Client: What surface of the target does this antibody Fv cover?

Consultant: The target is RelE, the mRNA-degrading endonuclease of the RelBE toxin-antitoxin system. The Fv lies across a loop and neighbouring strands bearing several arginines. All structures and binding effects here are computed and would need testing at the bench.

Client: Here is the target: MSEWDWELTDTARRDFDGLDEHARDRIASKLNEIVTDEWRDPPDHLEPLQGTPHQKLRVGPFRLGCRTDRTEHVLYVLRIRKRGGDAYRSDDD

And the starting design: VH: QVQLVQSGAEVKKPGASVKVSCKASGYTFTYSVMHWVRQAPGQGLEWMGYIDLDWGRTSYHQNFKDRVTMTRDTSISTAYMELSRLRSDDTAVYYCARVGWRDGEGVGLDIWGQGTTVTVSS VL: DIVMSQSPSSLSASVGDRVTITCKSSQSLYDDLFLGNYLAWYQQKPGKSPKLLIYWASNRESGVPDRFSGSGSGTDFTLTISSLQPEDFATYYCQQDLNLLTFGQGTKLEIK

This is the structural model for those sequences.
Amino acid sequence: MSEWDWELTDTARRDFDGLDEHARDRIASKLNEIVTDEWRDPPDHLEPLQGTPHQKLRVGPFRLGCRTDRTEHVLYVLRIRKRGGDAYRSDDD
Amino acid sequence: QVQLVQSGAEVKKPGASVKVSCKASGYTFTYSVMHWVRQAPGQGLEWMGYIDLDWGRTSYHQNFKDRVTMTRDTSISTAYMELSRLRSDDTAVYYCARVGWRDGEGVGLDIWGQGTTVTVSS
Amino acid sequence: DIVMSQSPSSLSASVGDRVTITCKSSQSLYDDLFLGNYLAWYQQKPGKSPKLLIYWASNRESGVPDRFSGSGSGTDFTLTISSLQPEDFATYYCQQDLNLLTFGQGTKLEIK
């Protein structure tokens, strides 16, 4: 149980599947980097949203909402949003 | 049923310490953070700090930082708050409260313990 | 710390009245990743623990009557009770959890 994995929630899966192939590859590559890091635990790669169990991760123009589970060694991705799309939030459906 | 059950009332003298326990049931203890909030008689709610129940990491309000210690024992689903060097103005009801979850997102403090009255008498 | 200011500090009202309580934050509570405001409202009756009413500024917690509604965004938020009932006489608190956690000072709602 020493290796970490990442998983997408149903919401994050829908977000992920709506991205083009290049974006998906970038995000998966960054997540793989985080969970295979021998020196740092996943929360050390993330920006905490203090007072809540959530963290944030930036991957290029994308921002990921995350949560870690230390017992199961899983980094859960909860949401994926395009950062440059703030002016187009209604288009994220 | 999700519950937070706190330890019983305490009467302490100035300069002593108090340790309040908060036992969780009905949910996976480590999925949330636990906040500690106190309320002096006739006063509002005062946030003291939180502990991440999975990682054990803490953050304390500046007013309590040098006197408070928050810990947990995941094997018995119990969080603890210890306040040292007690003063008469620490007389209050002390609450534990968890951050709730809705649709995979954290929400406000959805479950509160019943409160623990700590009386510091000179 | 993000400062939370409630208004009024207290008010008296009659059963059936429409009541409005406001809460202002010193910083925006909006988070553009989760597309929401990190603002909650609580009700507390004497001798009882606080009870969550509203989260994310406008979402009613399960079991909360629909006469309670929250609105606002950014720094300005409102809790409204559309037709006051006898069981609604209590103290109400707003709370932010965008950065650590801060409560407003409370609003005591009393029967006239």

How are the residues numbered?

Consultant: Sequentially along each chain, without an antibody numbering scheme.

Client: The first step is light-chain Leu98Tyr, in CDR-L3. What happens?

Consultant: It is expected to be a weaker binder. Leucine only grazes target Leu49 and Gln50, and with tyrosine the complex cannot be placed reliably. The larger ring may not fit, though the contacts don't establish that. The starting design remains the current lead.

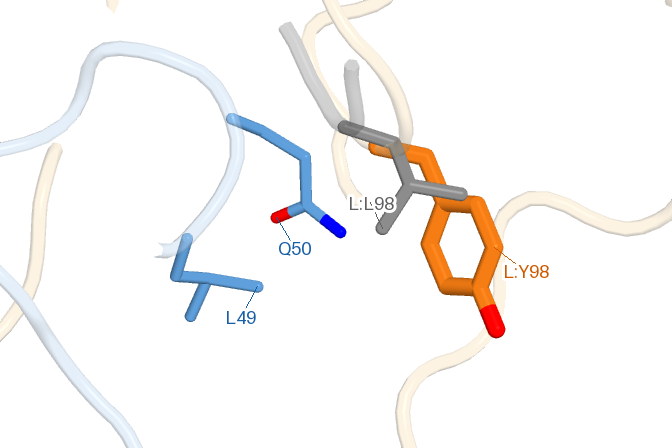
Light-chain Leu98Tyr near target Leu49 and Gln50, with the old side chain gray, the new one orange and target residues blue. Throughout, dashed lines are the polar contacts of just the one model drawn; the text goes by what most predictions agree on, which may be fewer bonds.

Client: What about heavy-chain Tyr31Lys in CDR-H1 with light-chain Tyr38Arg in CDR-L1?

Consultant: That pair is expected to give a stronger binder and becomes the current lead. Heavy-chain Tyr31 hardly engages the target, whereas lysine forms a salt bridge with target Asp69, despite nearby Arg67. Light-chain Arg38 gives up tyrosine's packing against target Leu49 and Thr52, and light-chain Asp31 loses its salt bridge to target Lys56. The new charge pair may help, but neither edit is tested alone.

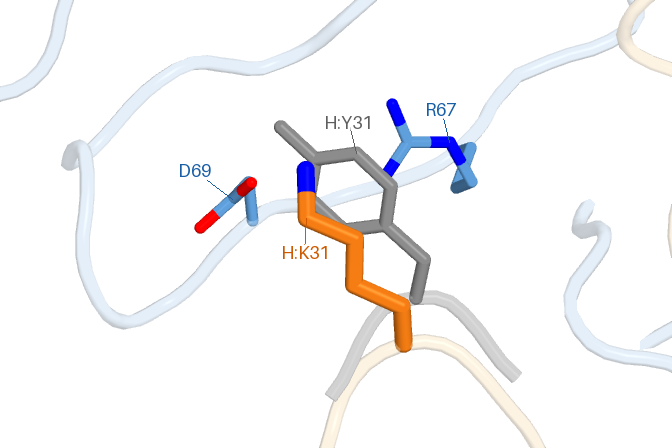
Heavy-chain Tyr31Lys beside target Arg67 and Asp69.

Client: Next come heavy-chain Asp54Ile and Ser59Asn, both in CDR-H2.

Consultant: This is expected to be a much weaker binder, so both are dropped. Heavy-chain Asp54 rests against target Arg70 and shares hydrogen bonds with it involving their backbones, while heavy-chain Ser59 just brushes target Gln50. The variant has no dependable structure. Placing a hydrophobic group beside arginine is a plausible cost, but either edit could be responsible.

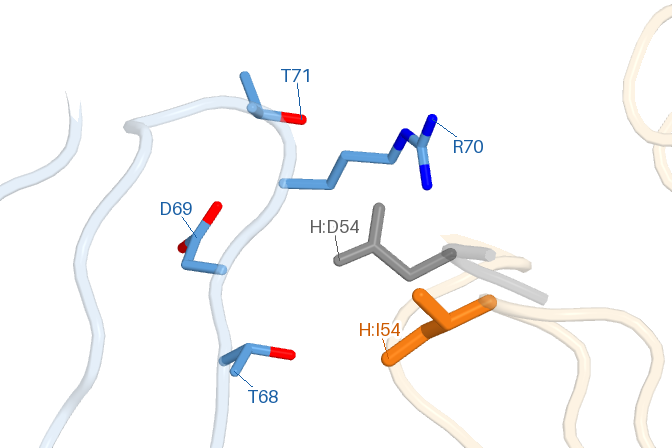
Heavy-chain Asp54Ile with target Thr68, Asp69, Arg70 and Thr71.

Client: And light-chain Leu33Arg, in CDR-L1?

Consultant: A much weaker binder is expected, and leucine stays. It nestles against target Arg63, Leu64, Gly65 and Arg81, while no convincing binding arrangement emerges for the variant. Arginine probably spoils that packing and brings positive charge to an already positive patch.

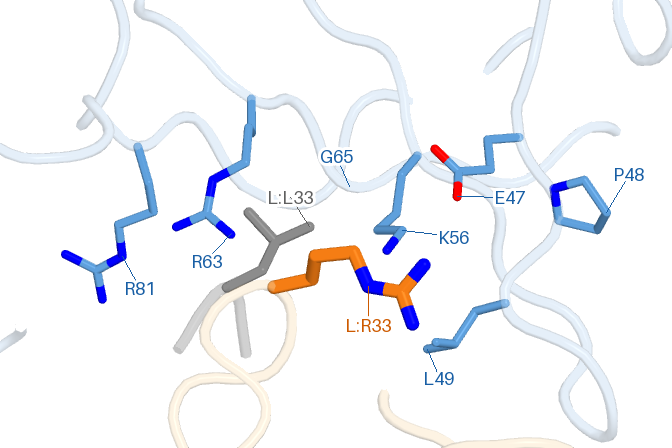
Light-chain Leu33Arg, overlaid on the earlier design's pose, near target Lys56, Arg63, Gly65 and Arg81.

Client: How does heavy-chain Gly104Phe, in CDR-H3, fare?

Consultant: It is expected to be a stronger binder and is carried forward. Glycine only skims target His54 and Leu78. Phenylalanine packs against target Thr9 and Leu78, and its backbone hydrogen-bonds to Arg67. Covering that surface seems to outweigh heavy-chain Trp101 losing its packing with target Pro53 and Arg67.

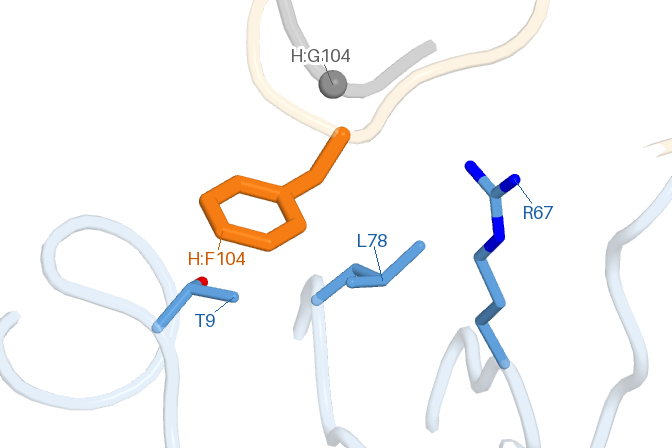
Heavy-chain Gly104Phe among target Thr9, Arg67 and Leu78.

Client: Now light-chain Asp32Glu in CDR-L1, with light-chain Leu100Gly in CDR-L3?

Consultant: Expected binding is about the same, so the current lead stands. Glutamate trades aspartate's salt bridge with target Arg63 for a backbone hydrogen bond to Arg81. Glycine loses leucine's packing and backbone hydrogen bond with target Gln50, and light-chain Phe34 comes away from target Gly65. The contacts don't explain why these losses cost so little.

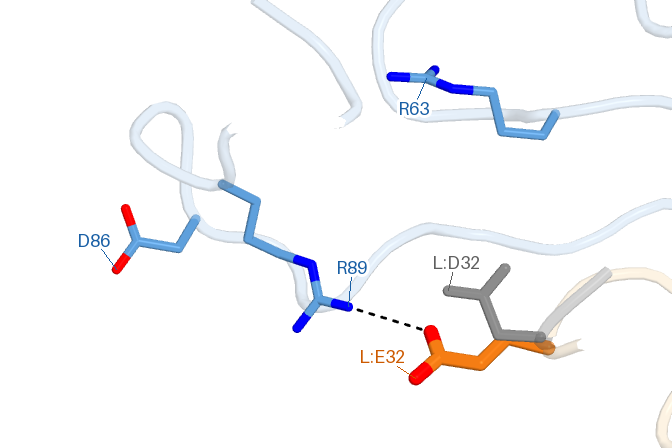
Light-chain Asp32Glu with target Arg63, Asp86 and Arg89.

Client: What does heavy-chain Val33Asn do in CDR-H1?

Consultant: It is expected to make a weaker binder and is not kept. Valine sits against target Thr52 and Pro53. Asparagine retains the proline contact and hydrogen-bonds to the Thr52 backbone. However, heavy-chain His35 loses its hydrogen bond to target Gly51, and heavy-chain Tyr50 and Val99 lose packing on the same loop. The new bond apparently comes at its neighbours' expense.

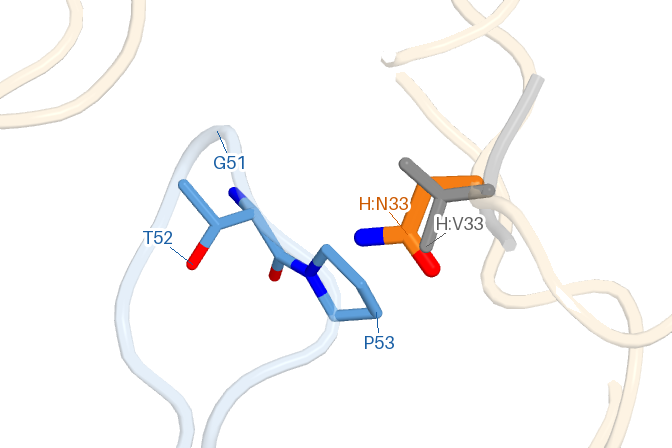
Heavy-chain Val33Asn beside target Gly51, Thr52 and Pro53.

Client: The next step pairs light-chain Phe34His and Arg38His, in CDR-L1.

Consultant: The expectation is a far weaker binder, and neither edit is retained. Phenylalanine lies against target His54, Gly65, Leu78 and Arg79, while light-chain Arg38 scarcely reaches target Thr52. How the variant would sit is uncertain. A smaller, more polar ring may replace phenylalanine poorly, although the edits cannot be separated.

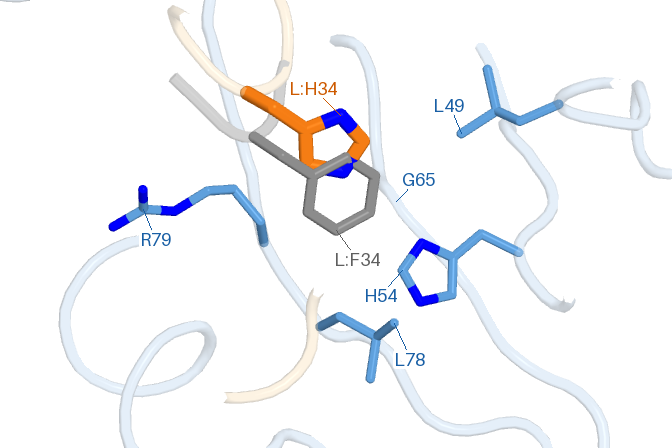
Light-chain Phe34His with target Leu49, His54, Gly65, Leu78 and Arg79.

Client: Back in CDR-H3, what about heavy-chain Phe104Asp?

Consultant: This is expected to be a stronger binder, and it becomes the current lead. The ring's packing with target Thr9 and Leu78 goes. Aspartate makes a salt bridge with target Arg67, and its backbone now hydrogen-bonds to target His54 instead of Arg67. Both replacements for glycine seem to add useful contact, with negative charge perhaps better suited to this basic surface.

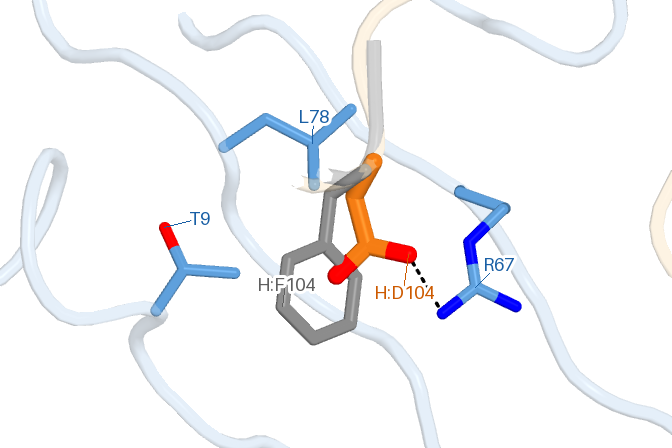
Heavy-chain Phe104Asp among target Thr9, Arg67 and Leu78.

Client: And heavy-chain His35Ser in CDR-H1 with heavy-chain Trp55Tyr in CDR-H2?

Consultant: Together they are expected to yield a much weaker binder, so both are discarded. Histidine touches target Gly51 and hydrogen-bonds to its backbone, whereas the shorter serine makes no lasting contact. Tyrosine keeps tryptophan's packing with target Pro43 and Arg70 and bonds to Asp44, but loses Trp4, Asp41 and the hydrogen bond to Thr68. Among other shifts, heavy-chain Glu105 loses its salt bridge to target Arg79. This step alone cannot apportion the blame.

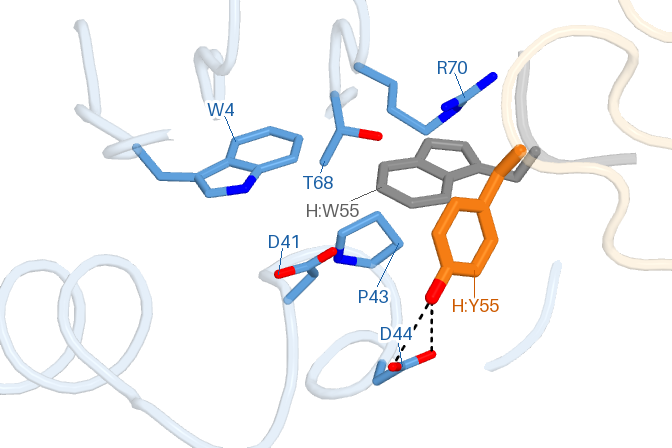
Heavy-chain Trp55Tyr with target Trp4, Asp41, Pro43, Asp44, Thr68 and Arg70.

Client: What about heavy-chain Trp55Val by itself?

Consultant: Little change in binding is expected, and tryptophan stays. Valine still meets target Pro43 and Arg70, so the ring's other contacts appear dispensable. Heavy-chain Asp104 also loses its bonds to target His54 and Arg67 without evident cost. This points toward heavy-chain His35Ser as the previous step's problem, though tyrosine need not behave like valine.

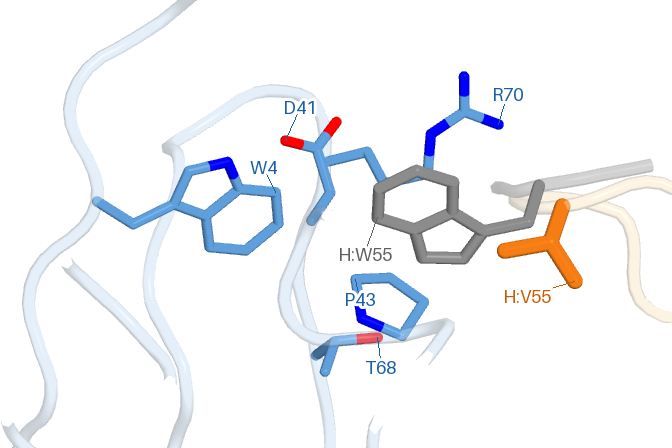
Heavy-chain Trp55Val with target Trp4, Asp41, Pro43, Thr68 and Arg70.

Client: Suppose heavy-chain Val33Asn is combined with light-chain Leu100Gly.

Consultant: That is expected to be a weaker binder, leaving the current lead in place. Asparagine again bonds to the target Thr52 backbone, while heavy-chain His35 and Tyr50 lose their hydrogen bonds to target Gly51. Glycine gives up leucine's packing against target Gln50. The result resembles that of asparagine alone, suggesting it accounts for the decline.

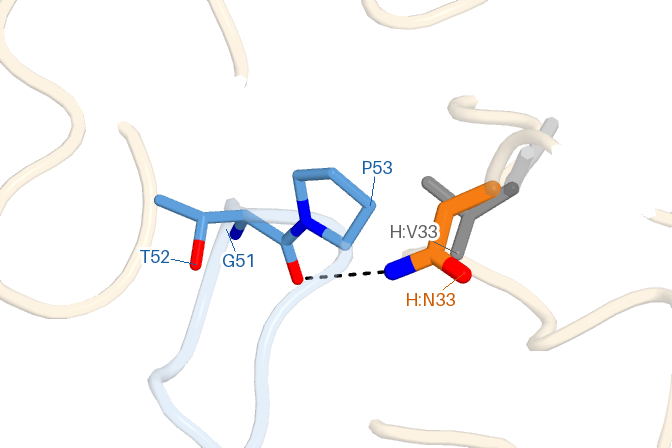
Heavy-chain Val33Asn near target Gly51, Thr52 and Pro53.

Client: How about heavy-chain Lys31Gln, in CDR-H1?

Consultant: It is expected to bind about equally well, so lysine remains. In the current lead, lysine no longer bridges to target Asp69, and both side chains merely brush target Pro53. Positive charge here therefore seems unnecessary. The salt bridge from heavy-chain Asp104 to target Arg67 also disappears, again without a clear penalty.

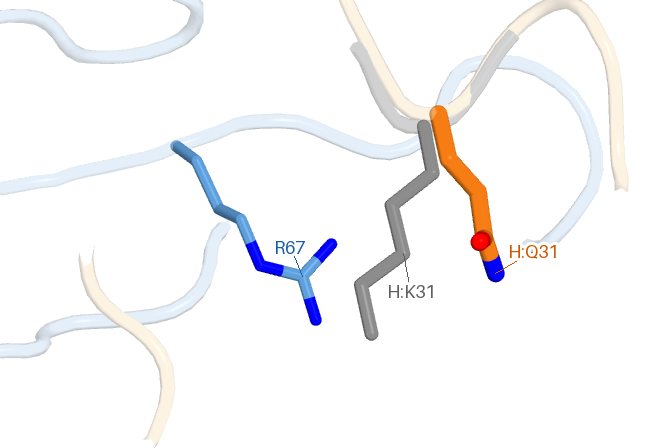
Heavy-chain Lys31Gln near target Arg67.

Client: Next is heavy-chain Gly106His in CDR-H3, with light-chain Asp97Asn in CDR-L3.

Consultant: A stronger binder is expected, and both edits enter the current lead. Where glycine hardly meets target His54, histidine hydrogen-bonds to it and packs against both it and Thr52. Light-chain position 97 makes only glancing contact before and after. Elsewhere, light-chain Asp32 gains a backbone hydrogen bond to target Arg81, while heavy-chain Asp104 loses its bond to target His54. Histidine filling unused space is a plausible explanation, but removing the aspartate's charge may also matter.

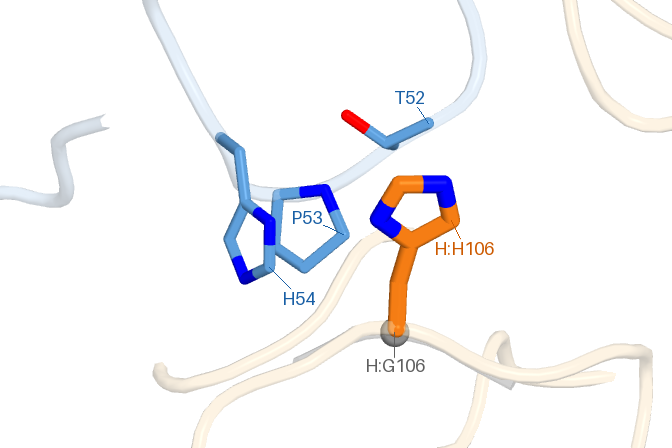
Heavy-chain Gly106His beside target Thr52, Pro53 and His54.

Client: And heavy-chain Val33Asn on this background?

Consultant: Once more it is expected to be a weaker binder, so valine stays. Asparagine bonds to the target Thr52 backbone but loses valine's packing with Thr52 and Pro53. A polar amide must shed water to enter an interface, and that bond may not repay the cost.

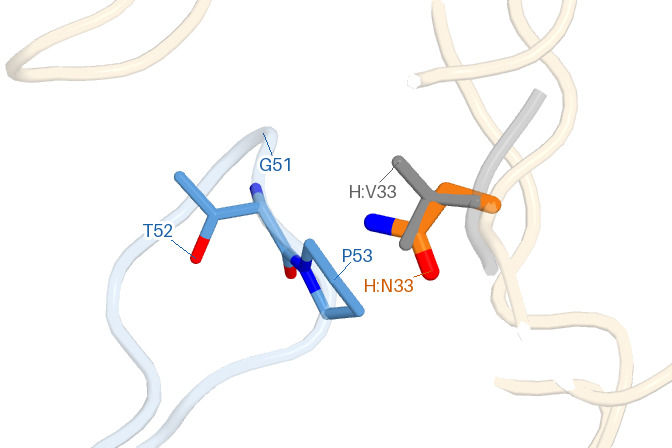
Heavy-chain Val33Asn with target Gly51, Thr52 and Pro53.

Client: Which design comes out best overall?

Consultant: The one carrying heavy-chain Tyr31Lys, Gly104Asp and Gly106His, plus light-chain Tyr38Arg and Asp97Asn. It is expected to be a much stronger binder than the starting design, and its interface is predicted with confidence.

Its sequence is: VH: QVQLVQSGAEVKKPGASVKVSCKASGYTFTKSVMHWVRQAPGQGLEWMGYIDLDWGRTSYHQNFKDRVTMTRDTSISTAYMELSRLRSDDTAVYYCARVGWRDDEHVGLDIWGQGTTVTVSS VL: DIVMSQSPSSLSASVGDRVTITCKSSQSLYDDLFLGNRLAWYQQKPGKSPKLLIYWASNRESGVPDRFSGSGSGTDFTLTISSLQPEDFATYYCQQNLNLLTFGQGTKLEIK

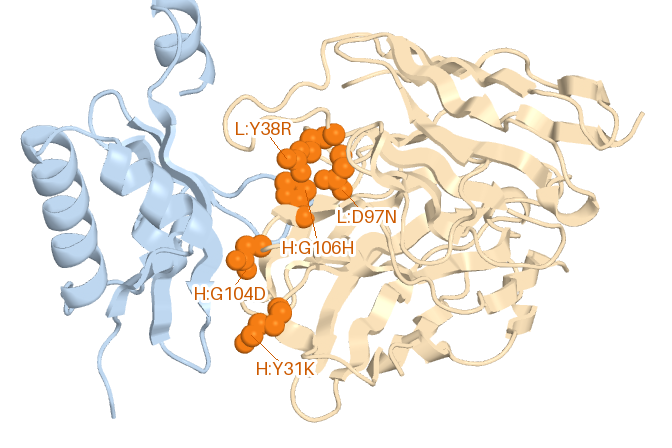
The whole final complex, with the target pale blue, the binder pale orange and side chains that differ from the start as orange spheres.

Client: So what does this target want from a binder?

Consultant: The predictions favor a close fit around the target loop from Gln50 to His54. That means nonpolar valine at heavy-chain 33, with heavy-chain His35 and Tyr50 hydrogen-bonding to the target Gly51 backbone. In CDR-H3, they prefer aspartate over phenylalanine, and either over glycine, at heavy-chain 104, although its salt bridge does not persist in the final model. Histidine at heavy-chain 106 is favored together with light-chain Asn97.

On the target's basic strands, they favor hydrophobic light-chain Leu33 and Phe34, flanked by acidic light-chain Asp32 and heavy-chain Glu105, which pair with target Arg63 and Arg79 respectively. Heavy-chain Asp54 looks worth keeping beside target Arg70, while heavy-chain 31 tolerates glutamine and 55 tolerates valine.

They disfavor arginine at light-chain 33, tyrosine at light-chain 98 and asparagine at heavy-chain 33, where an added hydrogen bond does not appear to make up for lost packing.